# Fitting a minibinder to Peptidase C15, swap by swap

The surface that this binder covers on Peptidase C15 centres on a helix bearing proline and isoleucine side chains. A strand and loop lie to one side, and a second helix with two tyrosines lies to the other. The 63-residue minibinder meets this surface with an N-terminal loop and two helices.

Target sequence: MPKTALLTSFAPWRANHLSNSADDLLVELSSQWQKEPMHLLRQLPVNLPIAQSITVHKINQLQPDVVLCCGMAEFRNRLSLESRAVNRHRQLQTSANLEDLVAGLSLTEISHDAGRFVCNALYYGILNYLKCHSPGTLCLFVHVPILTFENREGVVTDFCAILEKLTT

Starting binder: MEEKFPDVFKFLSDEEIDIIMKAFEEASKNKSNTKEFRELKKEAQKLLARALKAFDEEYEKEQ

The predicted pose of the binder on its target:
């Protein structure tokens, strides 16, 4: 049976941004994805306690096989599959086989630094929650570059391939 | 040592949590910006603001 996926995105984090590239990607994906139910939790507030509480509540309601958290990476030019999240004293790694996921993808790379603050913090919090409460559930954070006319189709294609690999 | 999970929902009733989750479910469906949806979103925002304030106050006491 195909696996159930929950995908998340954050709200735009700057006043001059009309949207968030990760959220735009989820919207684009939802118009194209005609397979098993993909569950979206879009535009989470950029506030760790709130974002984590909402996401954990949805995980408990849905009991997904895969949680794919997505955030905008303003200064990257490829999709980044984040290997880990860090807290000052610890790190937690995804159980995803990242080499397998990136195989054959031209606009996707593995990253070992989920960057700043709310993206890394949510990733850590969800990994920690799942480790304690549902260790068989896979969680991966994907940073999504700014979408341009040049990269949009390729980024969407790579992301769909990743999601297909995670859900089959 | 296990880290505590941030949980602003512990300051809300089950019914209040349902309002919040419904707001995000509707937002995720990319629905029209109807008056009903705007009111649901406003109510969810008020509940979250209240819960976050209570959460922050509890955190400060623990310091």
């Amino acid at each position: 049976m195909p696996k159930t996926a929950l995908l998340t995105s954050f709200a735009p984090w700057r006043a001059n941004h009309l949207s968030n590239s990760a959220d735009d990607l989820l919207v684009e994906l939802s118009s194209q994805w005609q397979k098993e139910p993909m569950h979206l939790l879009r535009q989470l507030p950029v506030n760790l306690p709130i974002a984590q509480s909402i996401t954990v509540h949805k995980i408990n309601q849905l009991q997904p096989d895969v949680v794919l958290c997505c955030g905008m990476a303003e200064f990257r030019n490829r999709l980044s599959l984040e290997s880990r999240a860090v807290n000052r004293h610890r790190q937690l790694q995804t159980s995803a086989n990242l080499e397998d996921l990136v195989a054959g993808l031209s606009l996707t790379e593995i990253s070992h630094d989920a960057g700043r603050f709310v993206c890394n913090a949510l990733y850590y919090g969800i990994l920690n929650y799942l480790k304690c409460h549902s260790p068989g559930t896979l969680c991966l954070f994907v940073h999504v570059p700014i979408l341009t006319f040049e990269n949009r189709e390729g980024v969407v294609t790579d992301f769909c391939a990743i999601l297909e690999k995670l859900t089959t | 040592m296990e880290e505590k999970f941030p949980d602003v929902f512990k300051f809300l009733s089950d019914e209040e949590i349902d309002i919040i989750m419904k707001a995000f479910e509707e937002a995720s469906k990319n629905k029209s910006n109807t008056k009903e949806f705007r009111e649901l979103k406003k109510e969810a925002q008020k509940l979250l603001a209240r819960a976050l304030k209570a959460f922050d106050e509890e955190y400060e006491k623990e310091q």

All structures and binding effects described here are computed predictions, not experimental findings. Each design is made from the best one so far, called the template, and compared with it.

## E2K and E3M

In the binder's loop, Glu2 rests on target Cys132, while Glu3 hydrogen-bonds to target Asn87 and Tyr124. What happens when E2K and E3M remove both acids?

Computed binding hardly moves, and the template stays. Lys2 finds no lasting partner and Met3 only grazes target Arg90 and Asn128, suggesting that the original contacts contribute little.

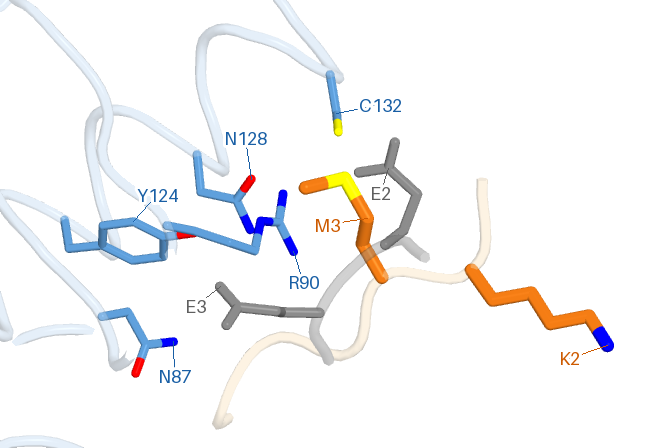
E3M and E2K, with old side chains in gray, new ones in orange, and target Asn87, Arg90, Tyr124, Asn128 and Cys132 in blue. These views use one predicted model apiece and draw its polar contacts as dashes; some don't hold up in repeat predictions, and the text doesn't count them.

## F24Q and L48I

Phe24, in the binder's first helix, lies against target Leu41, Pro45 and Ile54, and Leu48, in its second, meets target Ile50. How do F24Q and L48I fare?

The design ranks about level with the template and is set aside. Gln24 still touches Ile54 and hydrogen-bonds to the backbone of target Arg42, perhaps offsetting the lost ring. Binder Ile48 keeps the Ile50 contact.

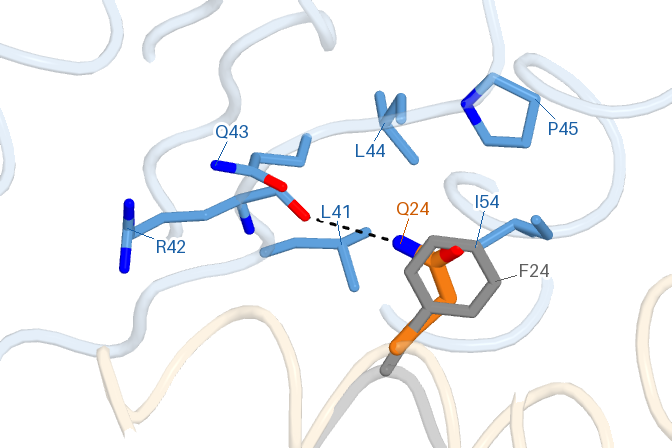
F24Q beside target Leu41, Arg42, Pro45 and Ile54.

## M21F

Binder Met21, in the first helix, nestles among target Ile54, His57 and Lys58. Does the aromatic ring of M21F suit this spot?

The swap is predicted to impair binding and is dropped. Phe21 reaches the same residues, but binder Glu3 and Ser28 lose contacts, including Ser28's hydrogen bond to the target Arg42 backbone. A rigid ring may shift the binder where flexible methionine adapts.

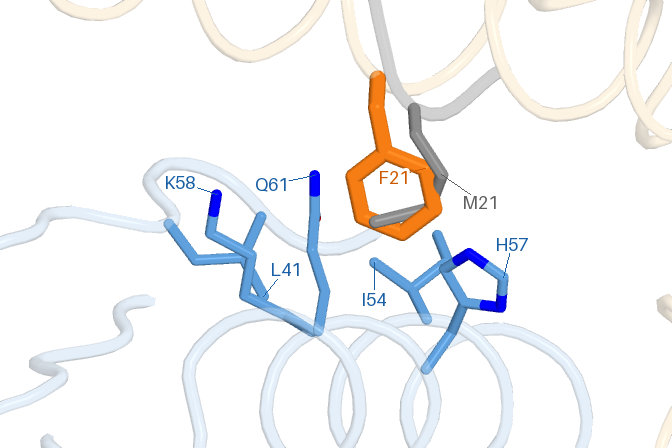
M21F among target Ile54, His57 and Lys58.

## P6F and I20L

Pro6 in the binder's loop touches target Pro49 and Gln52, with a backbone hydrogen bond to Ser53, while binder Ile20 skims target Ile54. What follows from P6F and I20L?

Computed binding goes down, so neither is kept. Phe6 retains those contacts and adds target Leu48, while Leu20 has no stable partner. The contacts do not clearly explain the decline, and either swap could be responsible.

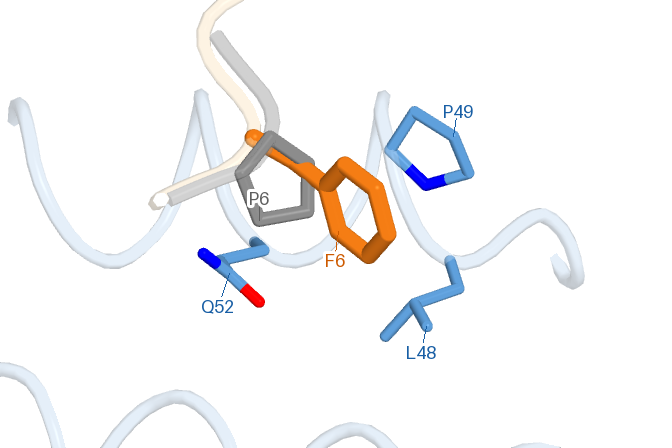
P6F next to target Leu48, Pro49 and Gln52.

## V8Y and I17L

The binder's loop residue Val8 sits on target Pro49 and hydrogen-bonds through its backbone to Ser53, and its first-helix Ile17 leans on target His57. How does the interface respond to V8Y and I17L?

This design ranks far lower and is discarded. It cannot be placed reliably on the target, so its contacts are unknown. Tyrosine may be too bulky for valine's place, although I17L could contribute.

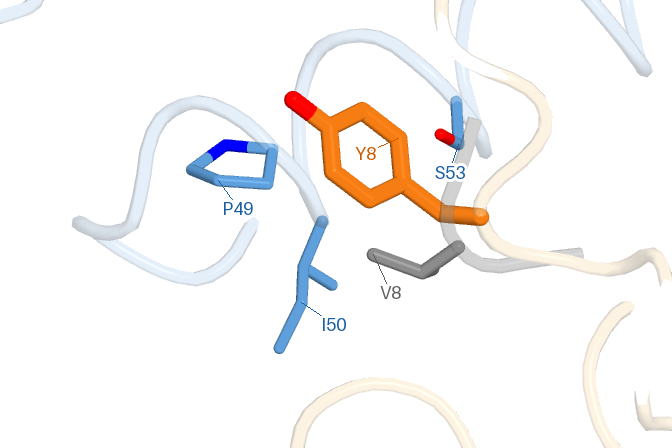
V8Y with target Pro49, Ile50 and Ser53.

## F9I and F24N

Binder Phe9, in the loop, covers target Ser53, Ile54 and His57, and binder Phe24 also reaches Ile54. What if F9I and F24N remove both rings?

Predicted binding falls sharply, and the template is unchanged. No trustworthy bound arrangement emerges. Since glutamine is tolerated at position 24, losing Phe9 is a plausible cause, but the shorter asparagine or the combination may also matter.

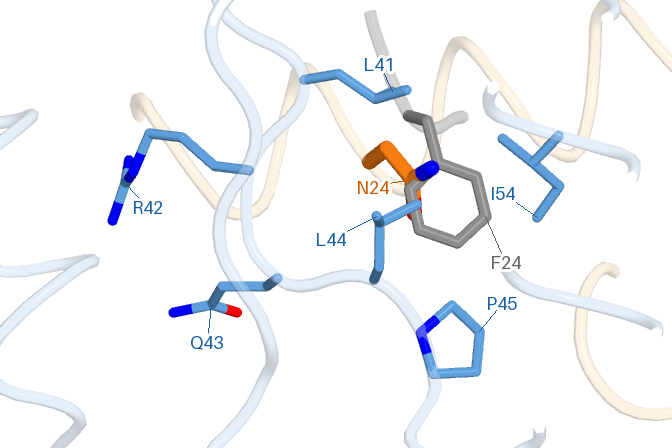
F24N near target Leu41, Arg42, Pro45 and Ile54.

## L48V

Binder Leu48 extends from the second helix to target Ile50. Does shortening it through L48V make a difference?

The swap is expected to reduce affinity and is left behind. Val48 still meets Ile50, and binder Leu52 gains target Asn47, but binder Phe5 and Phe24 lose target Tyr129 and Leu41, respectively. The binder may tilt to let the shorter side chain reach, and valine also suits helices less well.

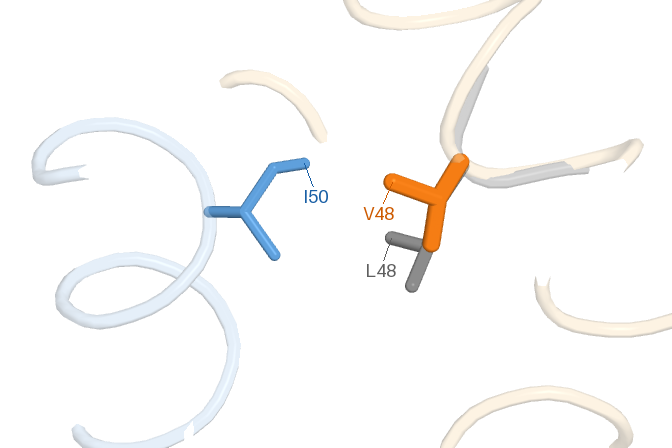
L48V opposite target Ile50.

## F5V

Phe5 in the binder's loop rests against target Tyr129. What does trimming it with F5V do?

The ranking is essentially unchanged, and the template keeps Phe5. Val5 merely brushes target Gln52 and Asn128, so the aromatic contact appears dispensable.

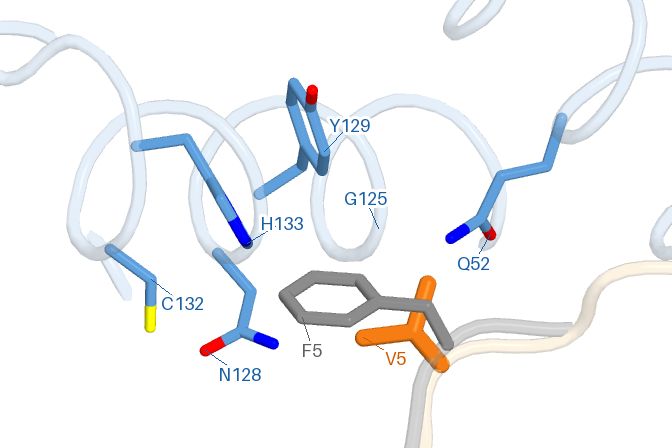
F5V with target Gln52, Asn128 and Tyr129.

## F24W

Binder Phe24 spans target Leu41, Pro45 and Ile54. How does the larger ring of F24W compare?

Computed binding holds steady, and the swap is not adopted. Trp24 contacts target Leu44, Pro45 and Ile54 and hydrogen-bonds to the Gln43 backbone, while binder Glu3 lets go of target Tyr124. With both nonpolar side chains and available backbone, this patch seems to accept different kinds of partner.

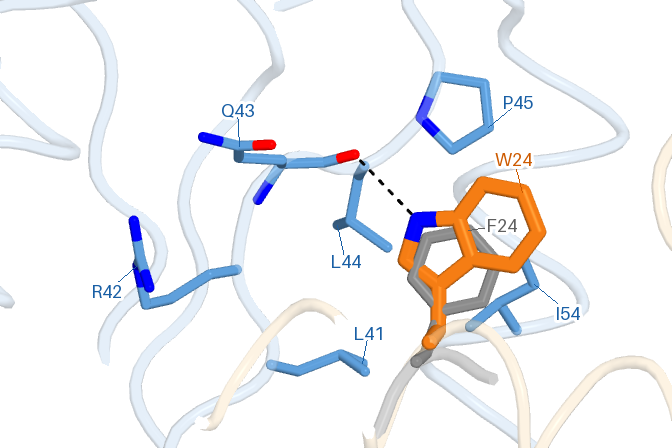
F24W beside target Gln43, Leu44, Pro45 and Ile54.

## F5L and F55M

Binder Phe5 touches target Tyr129, and Phe55, in the binder's second helix, touches target Pro49. What comes of exchanging these rings through F5L and F55M?

The design ranks about the same, leaving the template in place. Leu5 settles against target Gln52, Gly125 and Asn128, and Met55 stays on Pro49. Other nonpolar side chains can apparently stand in for both rings.

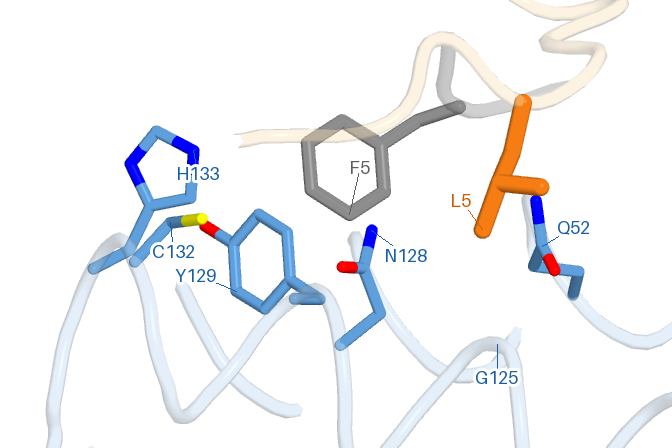
F5L among target Gln52, Gly125, Asn128 and Tyr129.

## E3D

Binder Glu3 hydrogen-bonds to target Asn87 and Tyr124. What happens when E3D keeps the charge but shortens the reach?

Predicted affinity is much the same, so Glu3 remains. Asp3 loses both bonds and only skims target Asn128 and Cys132. Such bonds may be worth little on a loop, where water can replace them.

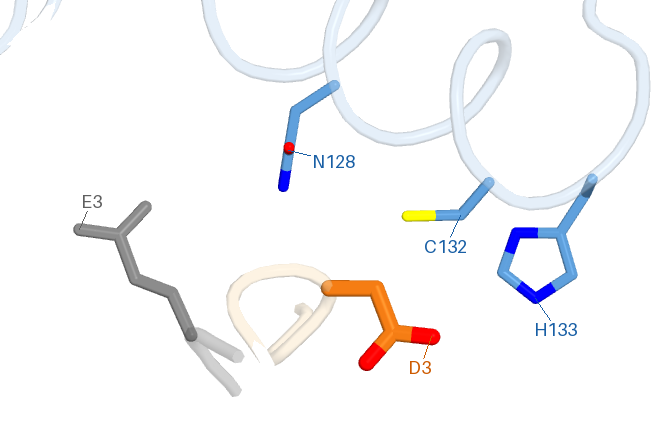
E3D, with the old binder laid onto the new pose, near target Asn128, Cys132 and His133.

## V8W

Binder Val8 lies on target Pro49, its backbone bonded to target Ser53. How does V8W fare alone?

It is predicted to impair binding severely and is rejected. The binder's placement becomes too uncertain to read contacts from. Together with the tyrosine design, this suggests that large rings here crowd the loop away from the target helix.

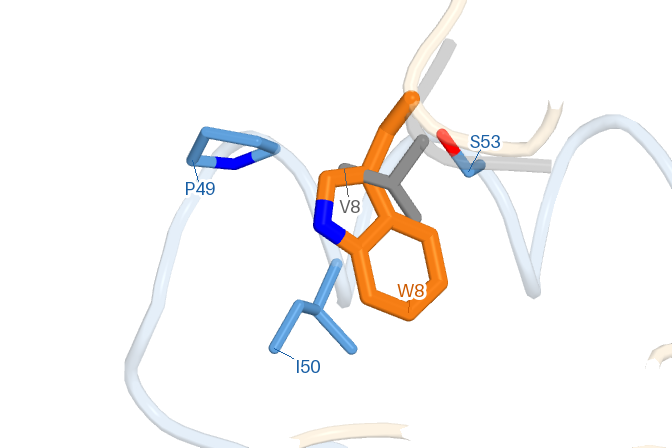
V8W with target Pro49, Ile50 and Ser53.

## I20V

Ile20, in the binder's first helix, makes glancing contact with target Ile54. Does removing a carbon through I20V matter?

Computed binding shows no real change, and the template stands. Val20 touches Ile54 just as lightly, consistent with a position at the edge of the interface.

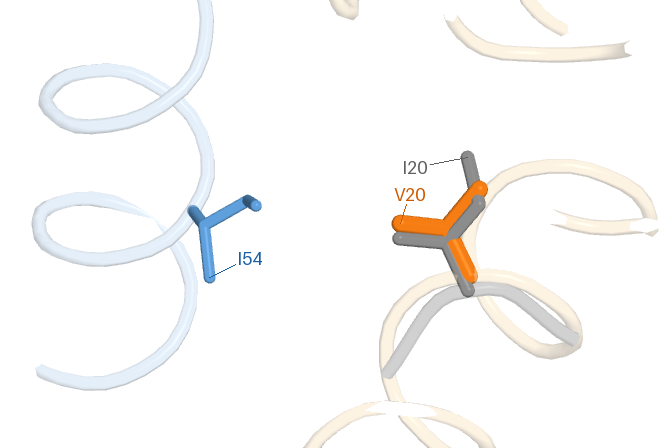
I20V near target Ile54.

## P6L

Binder Pro6 contacts target Pro49 and Gln52 and makes a backbone hydrogen bond to Ser53. What does P6L bring to the loop?

The design ranks higher and becomes the template. Leu6 keeps Pro49 and Gln52 and adds target Leu48, though the hydrogen bond disappears. Wider nonpolar contact or a freer backbone may help. Phe6 also reaches target Leu48 in a lower-ranked design, but I20L clouds that comparison.

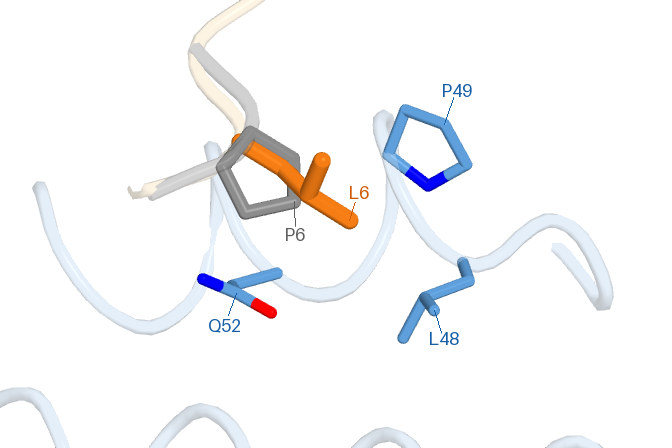
P6L next to target Leu48, Pro49 and Gln52.

## A27I and L52Y

Ala27, in the binder's first helix, offers only a backbone hydrogen bond to target Arg42, while Leu52, in its second, now touches target Asn47 and Ile50. What is the effect of enlarging both with A27I and L52Y?

The pair is predicted to improve binding, and both join Leu6 in the template. Ile27 keeps the bond and lies along target Arg42 and Gln43, while Tyr52 adds target Pro49 to leucine's contacts. Covering more surface probably helps, but neither swap can be credited alone.

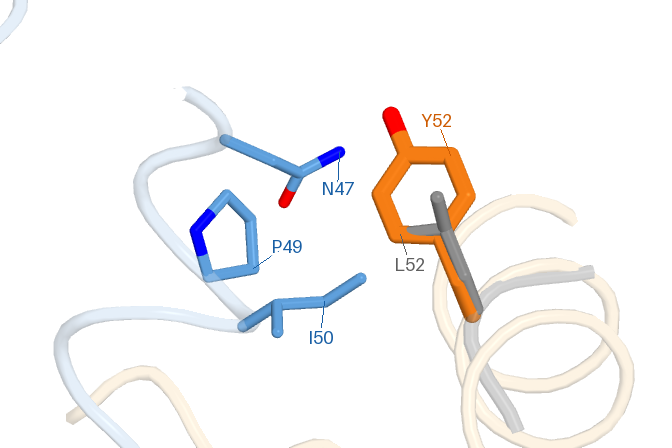
L52Y against target Asn47, Pro49 and Ile50.

## E3D and L6Y

In this template, binder Glu3 hydrogen-bonds to target Asn87 and Tyr124 and forms a salt bridge with Arg90, while binder Leu6 covers target Leu48, Pro49 and Gln52. Where do E3D and L6Y lead?

The result is roughly a tie, and neither is carried forward. Asp3 preserves glutamate's contacts, and Tyr6 preserves leucine's while adding a backbone hydrogen bond to target Ser53. Position 6 therefore seems to have room for a ring.

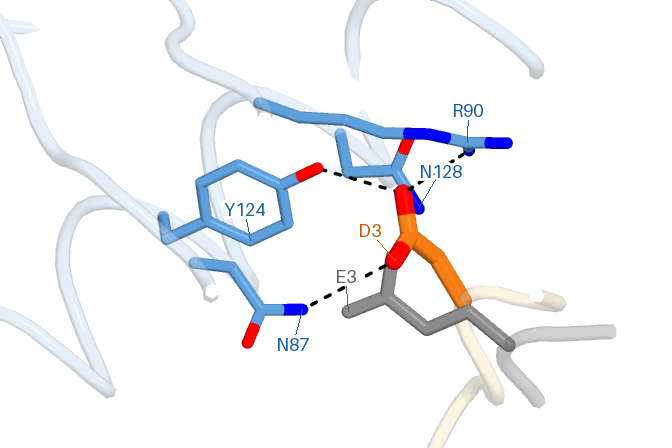
E3D among target Asn87, Arg90, Tyr124 and Asn128.

## E3D with Leu6 retained

Binder Glu3 still engages target Asn87, Arg90 and Tyr124. What does E3D do to this template without L6Y?

Computed binding stays about level, and the swap is not kept. Asp3 has no persistent target contact, while binder Leu6 gains a backbone hydrogen bond to target Ser53. Even the salt bridge appears optional.

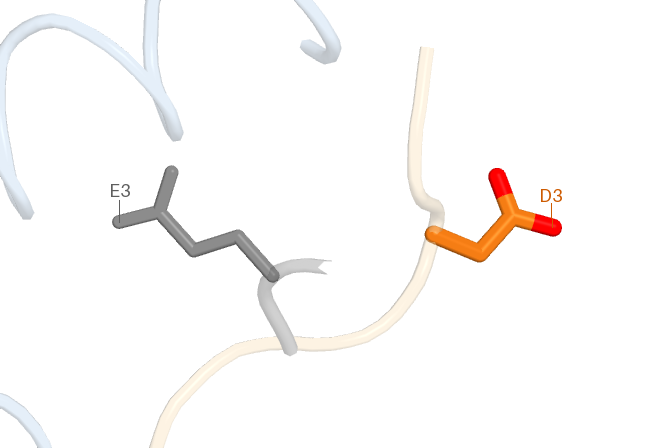
E3D, with the old binder laid onto the new pose and no target residue close enough to draw.

## What this target wants from a binder

The best design overall carries P6L, A27I and L52Y. It ranks higher than the starting binder, and its interface is predicted with confidence.

Its sequence: MEEKFLDVFKFLSDEEIDIIMKAFEEISKNKSNTKEFRELKKEAQKLLARAYKAFDEEYEKEQ

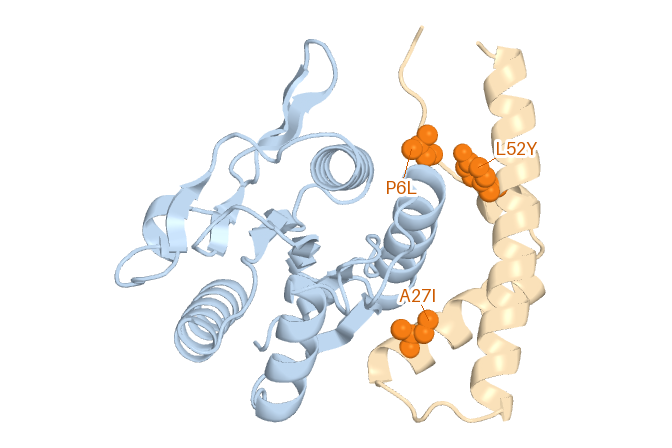
The whole final complex, with the target pale blue, the binder pale orange and the side chains that differ from the start as orange spheres.

The predictions favor close nonpolar coverage of the target helix from Leu48 to Lys58. On the binder's loop, that means leucine at position 6, with tyrosine a plausible alternative, compact valine at 8 and probably phenylalanine at 9. On its helices, they favor flexible methionine at 21 and the reach of leucine or isoleucine at 48. Binder Ile27 and Tyr52 are favored as a pair, extending contact over target Arg42, Gln43 and Pro49, while binder Ser28, never varied, hydrogen-bonds to the target strand.

Binder positions 2, 3, 5 and 55 look forgiving, and position 24 accepts an aromatic ring or a glutamine that bonds to the target backbone. The predictions argue most strongly against a large ring at 8 and against combining F9I with F24N. They also disfavor phenylalanine at 21, valine at 48 and the pairing of P6F with I20L.